The starting design is an antibody Fv modelled against the bacterial biofilm growth-associated repressor. Its CDR-H3 loop lies across the target's helices, while neighbouring loops meet the acidic end of the target sequence.

Target sequence: MEKQAKIFKALAHPLRLKIIKKLAKGELCVCKLNEDVDFSQSNLSQHLRILKEAGILNSRKEGMWMYYSIANNKVLDIISMIEEID

Starting design: VH: QVQLVQSGAEVKKPGASVKVSCKASGYNFTFGAINWVRQATGQGLEWMGWMNPYRGKTGYAQKFQGRVTMTRNTSISTAYMELSSLRSEDTAVYYCARIPRWFPSPLLLEGAVWGQGTTVTVSS VL: QSVLTQPPSVSAAPGQKVTISCSGSSSIIGSDNLYWYQQLPGTAPKLLIYSSDYRPSGIPDRFSGSKSGTSATLGITGLQTGDEADYYCGTYVGSNGRYMVFGGGTKLTVL

In silico complex, binder last:
């Protein structure tokens, strides 16, 4: 249950859910994520680290930029099911 | 295959009510809201409201508030839309649809379907 | 004064490219919950594009979506006579994002 709890703790933040929603379309660099004012006015790198350490995101470096992607699309199913709760 | 199959065409007089059914198959009916959308001949799509089969919660477009009731029977995977106090302007094709709210997971995307439509004619 | 505004009609010849616009507030257009539907004559609408620019499996790549500022755009290249249809943009609005609005629709004629 410790792995599952870490995943739910990582999901339990409005900005982290927004990051996942943005990445649902595919891989983005930190530069593209920072175009959103909510991310640029937050500690985006810490949020990305939390999501990566929980196994929700993958990262890769290309040149001077970090790119992030969804590691497993099942997290999108979880979030979609939660959004159907009234 | 995910399907939404609607009841047959209806002819009604002004002042009557109509109840259209929408039977779902191929997915867990309690997962995801059913939207109702209508279209008068030669006109655009008009959203009427949503109903979540899980607890029966609804939200209606302001135009229909007070005249529309959206319900379900989960034991037969069927959604219903009832429109009362019918007028000639209510003559339209009525659709039920599953419309995802954001970037849908593979599960929600597969089920992003519309019913075939139910023609409701209101005439004297 | 719709929340989403579309031109009533567009036309182009077979093989050509056409674009269909959908105008709204920058917050609505920028929200990533905008859809495009195709409605062939006598049929129910079919999902064509979601999240402004993503195609479901089975939709040909000659259909594309984009957005900028207050406008979303559906692009169709290599027009075929079978593309003659009504096209609608739609989005969720409201505080919980559960209320849907549609544009007025655009009739595409392939001449």
């Amino acid at each position: 249950m410790e792995k599952q709890a870490k995943i739910f703790k990582a999901l339990a933040h409005p900005l982290r859910l927004k990051i996942i929603k943005k990445l649902a379309k595919g891989e983005l660099c930190v530069c593209k994520l920072n175009e959103d004012v909510d991310f640029s006015q937050s500690n985006l790198s810490q949020h990305l680290r939390i999501l990566k350490e929980a196994g929700i995101l993958n990262s890769r470096k290309e040149g001077m930029w970090m790119y992030y992607s969804i590691a497993n699309n099942k997290v999108l199913d979880i979030i979609s099911m939660i959004e159907e709760i009234d | 295959q995910v399907q939404l199959v609607q009841s047959g065409a209806e002819v009604k007089k002004p002042g009557a009510s109509v109840k259209v059914s929408c039977k779902a198959s191929g997915y867990n009916f309690t997962f995801g809201a059913i939207n109702w959308v209508r279209q008068a001949t030669g006109q655009g799509l008009e959203w009427m409201g949503w109903m979540n089969p899980y607890r029966g919660k609804t939200g209606y477009a302001q135009k229909f508030q007070g005249r529309v009731t959206m319900t379900r029977n989960t034991s037969i995977s069927t959604a219903y839309m009832e429109l009362s106090s019918l007028r000639s302007e209510d003559t339209a094709v009525y659709y039920c649809a599953r419309i995802p709210r954001w970037f849908p997971s593979p599960l929600l995307l597969e089920g992003a379907v519309w019913g075939q439509g139910t023609t409701v004619t209101v005439s004297s | 004064q719709s929340v989403l505004t579309q031109p009533p009609s567009v036309s182009a010849a077979p093989g050509q490219k056409v674009t269909i616009s959908c105008s709204g507030s920058s917050s609505i257009i920028g929200s990533d919950n905008l859809y495009w539907y195709q409605q062939l004559p006598g049929t129910a609408p079919k999902l064509l594009i979601y999240s402004s620019d993503y195609r479901p499996s089975g939709i040909p790549d000659r259909f594309s979506g984009s957005k900028s500022g207050t406008s979303a755009t559906l692009g169709i290249t290599g027009l075929q006579t079978g593309d003659e249809a009504d096209y609608y943009c739609g989005t969720y609005v409201g505080s919980n994002g559960r209320y849907m609005v549609f544009g007025g629709g655009t009739k595409l004629t392939v001449l």

Numbering is sequential along each chain. Heavy-chain Trp102 rests against target Lys21, Leu76, Ile79, Ser80 and Glu83, and heavy-chain Phe103 against target Ala24 and Lys25. Heavy-chain Asn52 and Arg101 and light-chain Arg98 make polar contacts with the target stretch from Glu83 to Asp86. All structures and outcomes here are computed predictions, untested by experiment. Each variant is built on and compared with the reference, the best design so far.

The first variant changes heavy-chain Leu109 to Ala, at a CDR-H3 position with no steady target contact. With this substitution, binding is predicted to strengthen, and the variant becomes the reference. The alanine makes no steady contact either, but heavy-chain Phe103 gains backbone hydrogen bonds to target Ser80 and Glu83, and heavy-chain Arg101 settles against that glutamate. Light-chain Asp32 and Ser51 lose their bonds to target Lys25, as does heavy-chain Ala33 to target Glu84. The smaller side chain may let the loop reseat itself.

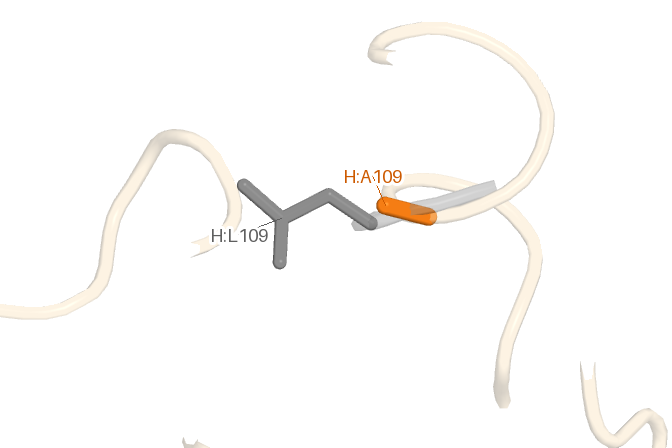
Heavy-chain Leu109 to Ala, with the old side chain gray and the new one orange; target residues, blue in close-ups, are too distant to appear. Only one of the repeated predictions is pictured each time, with dashes for its possible hydrogen bonds; the description keeps to bonds found in a majority of the models.

Heavy-chain Ser105 to Phe replaces a CDR-H3 residue that hydrogen-bonds to target Asp77. The mutant is expected to bind far less tightly than the reference. It cannot be placed reliably on the target, so its contacts are unknown, but phenylalanine lacks the bonding hydroxyl and may crowd the helix.

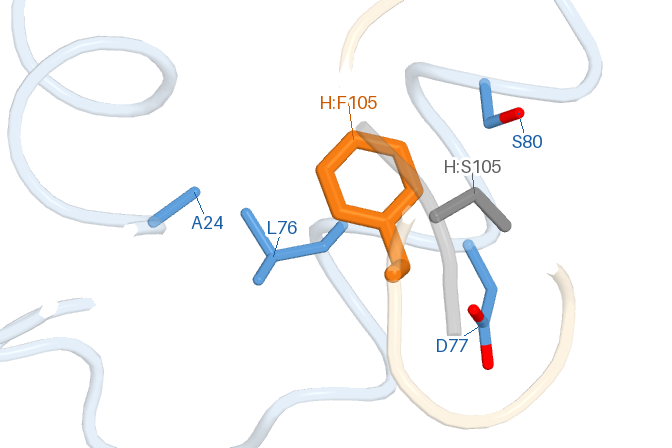
Heavy-chain Ser105 to Phe, with target Ala24, Leu76, Asp77 and Ser80.

Heavy-chain Pro106 to Trp alters the adjacent residue, which leans on target Leu76. The prediction is a worse binder, with an uncertain pose. Proline restricts the backbone, so tryptophan may both loosen the loop and add more bulk than fits.

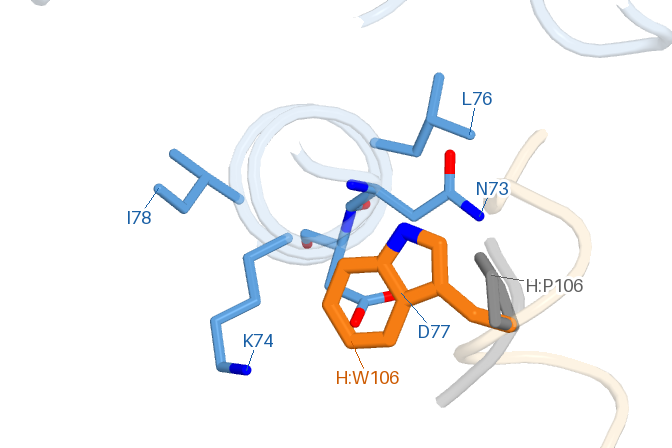
Heavy-chain Pro106 to Trp, overlaid on the reference pose near target Asn73, Leu76 and Asp77.

In CDR-L3, light-chain Arg98 to Leu replaces a residue that lies against target Asp86 and forms a salt bridge with it. The computed effect on binding is strongly destabilizing. No dependable pose emerges, plausibly because leucine offers the carboxylate neither charge nor hydrogen bonds.

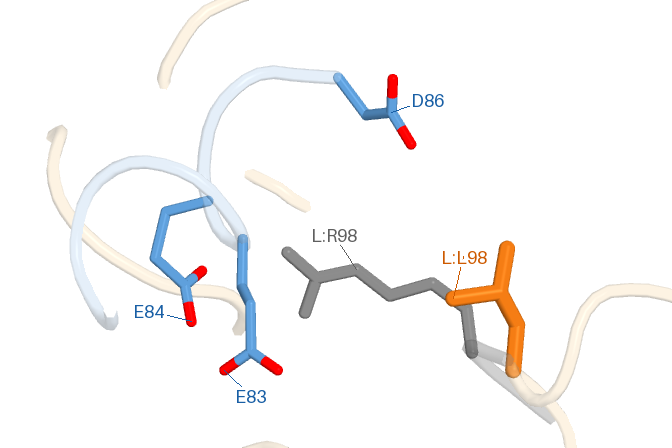
Light-chain Arg98 to Leu, with target Glu83, Glu84 and Asp86.

Light-chain Arg98 to Tyr exchanges the same partner of target Asp86 for a ring bearing a hydroxyl. This is a large predicted regression from the reference, and the pose is unresolved. Size and hydrogen-bonding ability apparently cannot stand in for arginine's charged group.

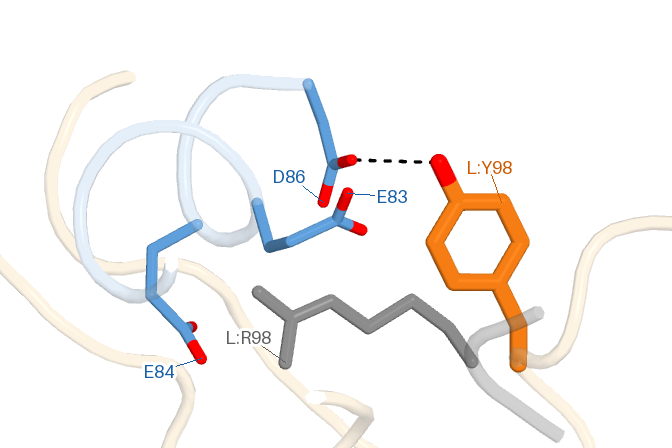
Light-chain Arg98 to Tyr, with target Glu83, Glu84 and Asp86.

Heavy-chain Arg101 to Asn shortens a CDR-H3 residue that touches target Glu83 and hydrogen-bonds to its backbone. When this change is applied, modelled binding weakens sharply. The new contacts are uncertain, but asparagine probably lacks the reach, and it brings no positive charge to this acidic patch.

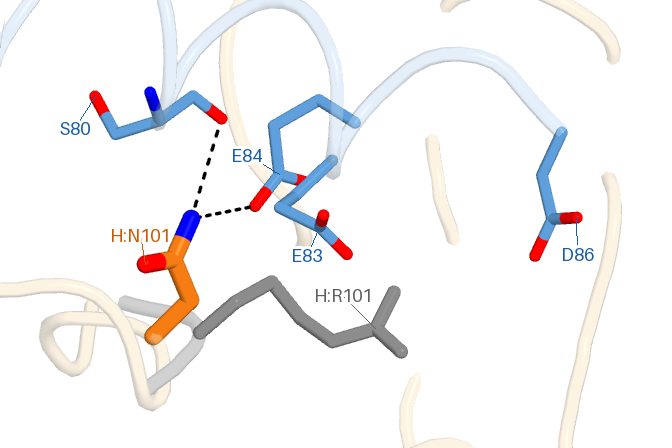
Heavy-chain Arg101 to Asn, with target Ser80, Glu83, Glu84 and Asp86.

In CDR-H2, heavy-chain Asn52 to Lys replaces an amide that hydrogen-bonds to target Asp86 and the backbone of target Glu84. The mutant is expected to bind less tightly than the reference and has no reliable placement. Although lysine complements the local charge, the compact amide's geometry may matter more.

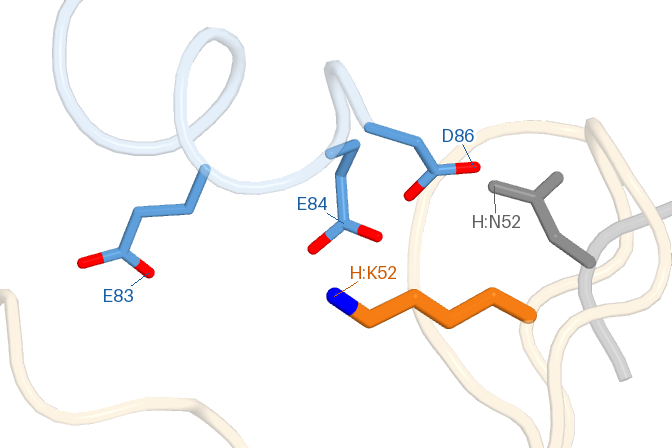
Heavy-chain Asn52 to Lys, with target Glu83, Glu84 and Asp86.

The next variant combines light-chain Asp32 to Thr in CDR-L1 with light-chain Ser51 to Ile in CDR-L2. Both original residues only graze target Lys21. The prediction is a much worse binder, with no settled pose. Losing a negative charge near lysine or adding branched bulk could be responsible, but the effects cannot be separated.

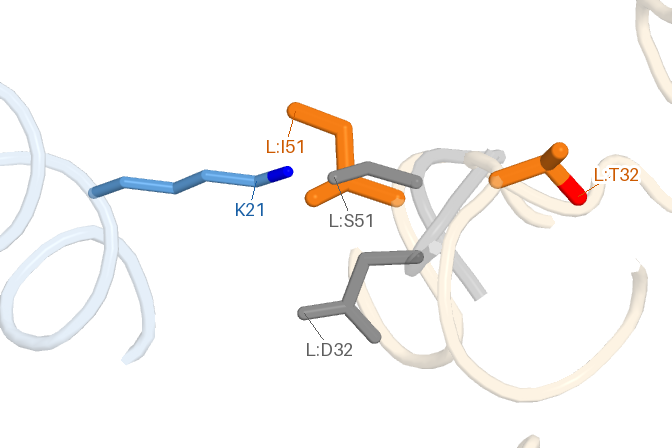
Light-chain Asp32 to Thr and Ser51 to Ile, overlaid on the reference pose near target Lys21.

Light-chain Ser51 to Gln changes only the serine that brushes target Lys21. The substitution is computed to destabilize binding, and the pose is uncertain. So faint a contact explains little, although both replacements tried here are larger than serine, which may indicate limited room.

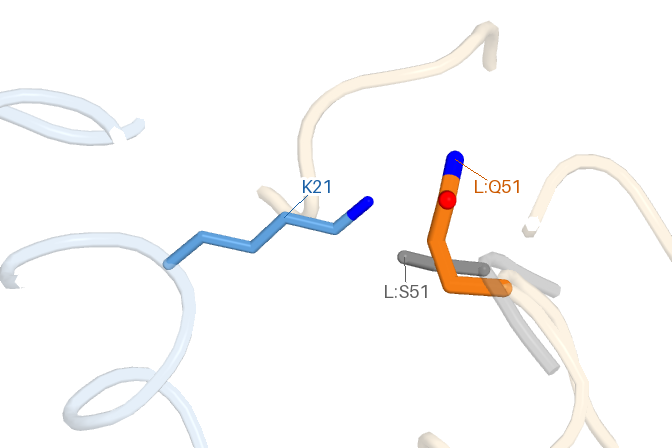
Light-chain Ser51 to Gln, with target Lys21.

Heavy-chain Arg101 to Lys and light-chain Arg98 to His together alter partners of target Glu83 and Asp86, respectively. In predicted binding, the pair falls far behind the reference, and no clear pose is found. Lysine keeps the charge without arginine's broad hydrogen-bonding group, while histidine is shorter and mostly neutral; either could contribute.

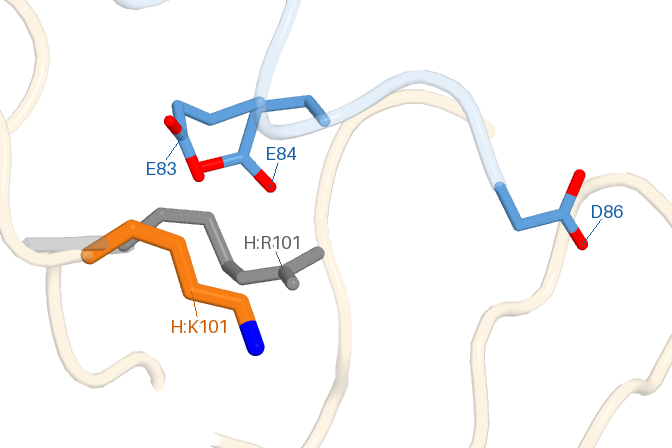
Heavy-chain Arg101 to Lys, with target Glu83, Glu84 and Asp86.

Heavy-chain Phe103 to Pro replaces a CDR-H3 residue that now sits against target Ile20, Lys21, Leu76 and Ile79, its backbone bonded to target Ser80 and Glu83. With proline here, binding is predicted to weaken greatly. The variant cannot be positioned with confidence, probably because it loses both the ring covering a hydrophobic patch and a backbone hydrogen-bond donor.

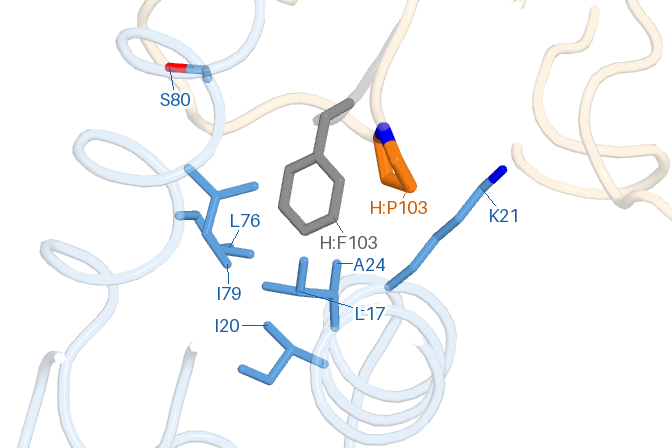
Heavy-chain Phe103 to Pro, with target Ile20, Lys21, Leu76, Ile79 and Ser80.

Heavy-chain Gly32 to Tyr in CDR-H1 is paired with light-chain Arg98 to Gly. The original glycine just reaches target Glu84, and the arginine pairs with target Asp86. The double mutant is expected to bind far more weakly than the reference, with its pose undetermined. The earlier single substitutions suggest that losing the arginine could suffice, leaving the tyrosine's effect unknown.

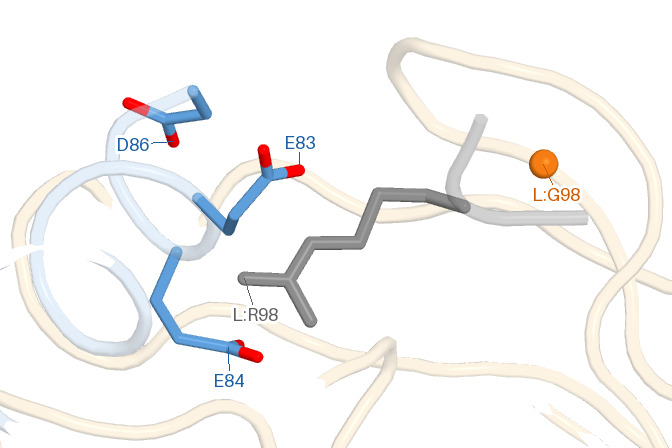
Light-chain Arg98 to Gly, with target Glu83, Glu84 and Asp86.

Heavy-chain Ser105 to Gly and light-chain Arg98 to Lys alter a hydrogen-bond partner of target Asp77 and the salt-bridge partner of target Asp86. The prediction is a much poorer binder, without a trustworthy pose. Preserving charge is not enough in this pair; the missing hydroxyl, added flexibility or lysine's different geometry could each matter.

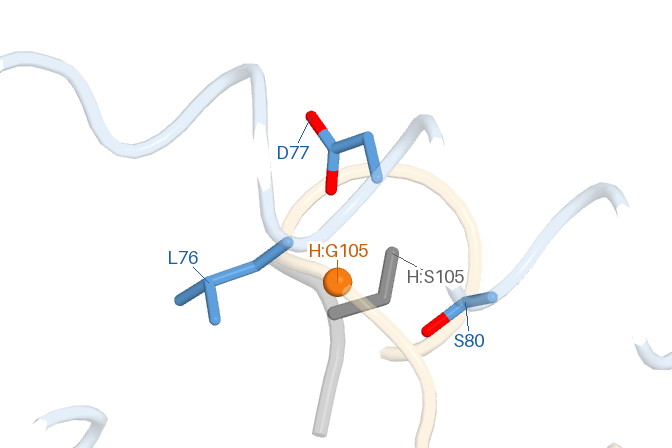
Heavy-chain Ser105 to Gly, overlaid on the reference pose near target Leu76, Asp77 and Ser80.

Heavy-chain Gly32 to Phe adds a ring where glycine scarcely meets target Glu84. The computed effect on binding is stabilizing, and this variant becomes the reference. The ring lies against target Met81 and Glu84, while heavy-chain Phe31 loses contact with that glutamate. Light-chain Asp32 and Tyr54 gain packing against target Lys21 and Ala24, respectively. Covering methionine and the nonpolar stem of glutamate likely supplies the benefit.

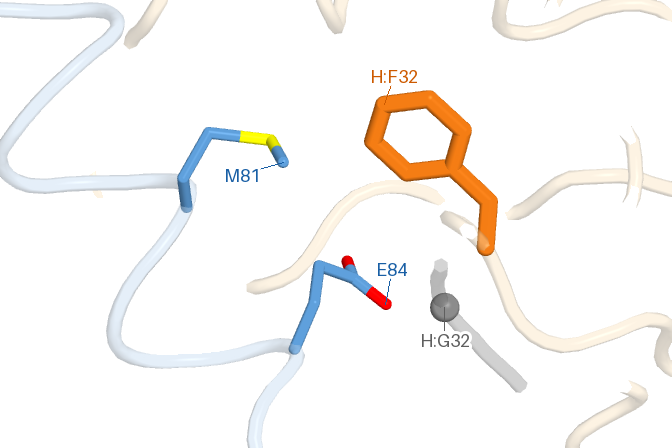
Heavy-chain Gly32 to Phe, with target Met81 and Glu84.

Light-chain Tyr99 to Gly removes a CDR-L3 side chain with no lasting target contact. Predicted binding shows essentially no change from the reference, which keeps its tyrosine. Glycine makes no steady contact either, suggesting that this position contributes little to the interface.

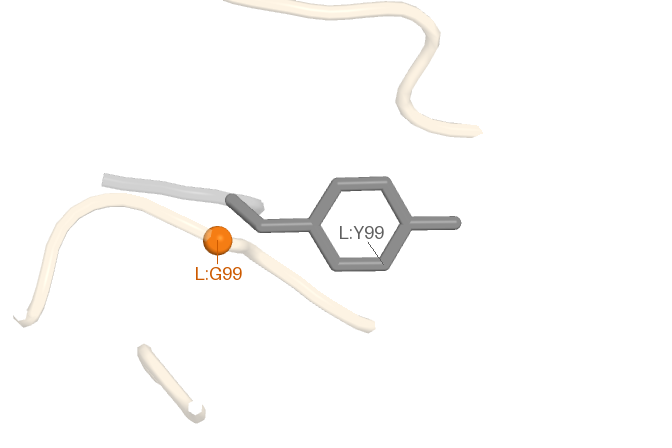
Light-chain Tyr99 to Gly, with no target residue near enough to draw.

Heavy-chain Trp102 to Pro in CDR-H3 accompanies light-chain Tyr54 to Phe in CDR-L2. The tryptophan now touches target Lys21 and Glu83, hydrogen-bonding to the latter, and the tyrosine rests on target Ala24. When both are applied, binding is predicted to strengthen greatly, and both are kept. Proline retains packing against target Glu83, and phenylalanine against target Ala24. Target Glu84 gains contact with heavy-chain Arg101 and a hydrogen bond from light-chain Arg98 to its backbone. Light-chain Asp32 trades its packing and salt bridge with target Lys21 for a backbone hydrogen bond. Proline may stiffen the loop in a favorable shape, and phenylalanine may suit the nonpolar alanine, but neither is tested alone.

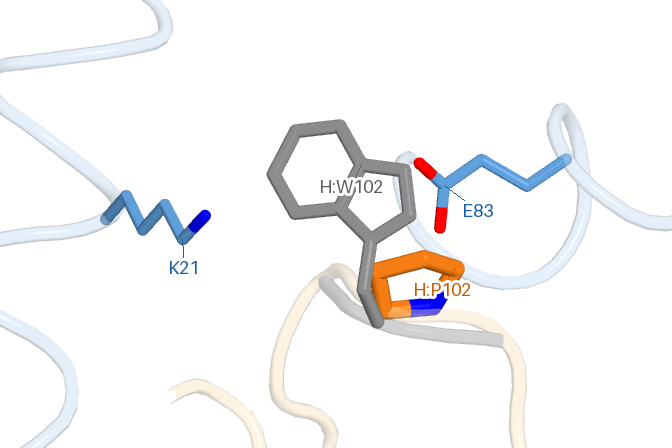
Heavy-chain Trp102 to Pro, with target Lys21 and Glu83.

The best design overall carries heavy-chain Gly32 to Phe, Trp102 to Pro and Leu109 to Ala, with light-chain Tyr54 to Phe. It is predicted to bind far better than the starting design, through a confidently modelled interface.

Final design: VH: QVQLVQSGAEVKKPGASVKVSCKASGYNFTFFAINWVRQATGQGLEWMGWMNPYRGKTGYAQKFQGRVTMTRNTSISTAYMELSSLRSEDTAVYYCARIPRPFPSPLLAEGAVWGQGTTVTVSS VL: QSVLTQPPSVSAAPGQKVTISCSGSSSIIGSDNLYWYQQLPGTAPKLLIYSSDFRPSGIPDRFSGSKSGTSATLGITGLQTGDEADYYCGTYVGSNGRYMVFGGGTKLTVL

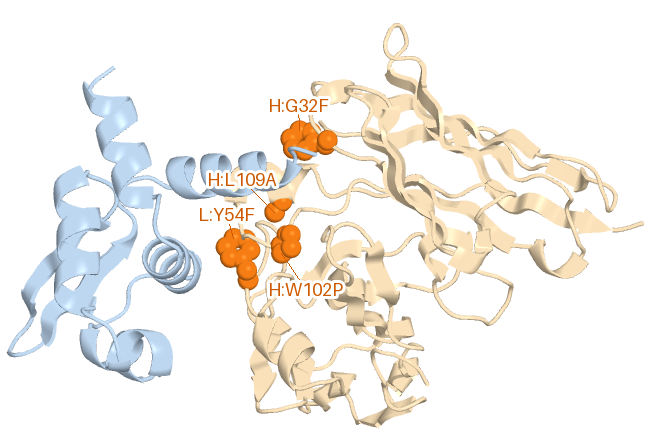
The final complex, with the target pale blue, the binder pale orange and the side chains that differ from the start as orange spheres.

Against this target, the predictions favor nonpolar packing on the helices: aromatic heavy-chain Phe103 against target Ile20, Leu76 and Ile79, compact heavy-chain Pro106 beside target Leu76, and heavy-chain Phe32 over target Met81. They also favor a small residue at heavy-chain position 109, and heavy-chain Pro102 together with light-chain Phe54.

The target's acidic residues appear to need precisely shaped polar partners: heavy-chain Ser105 for Asp77, and heavy-chain Asn52, heavy-chain Arg101 and light-chain Arg98 for Glu83, Glu84 and Asp86. The predictions argue against replacing either arginine, putting lysine at heavy-chain position 52 or proline at heavy-chain position 103, and adding bulk at heavy-chain positions 105 and 106 or light-chain position 51.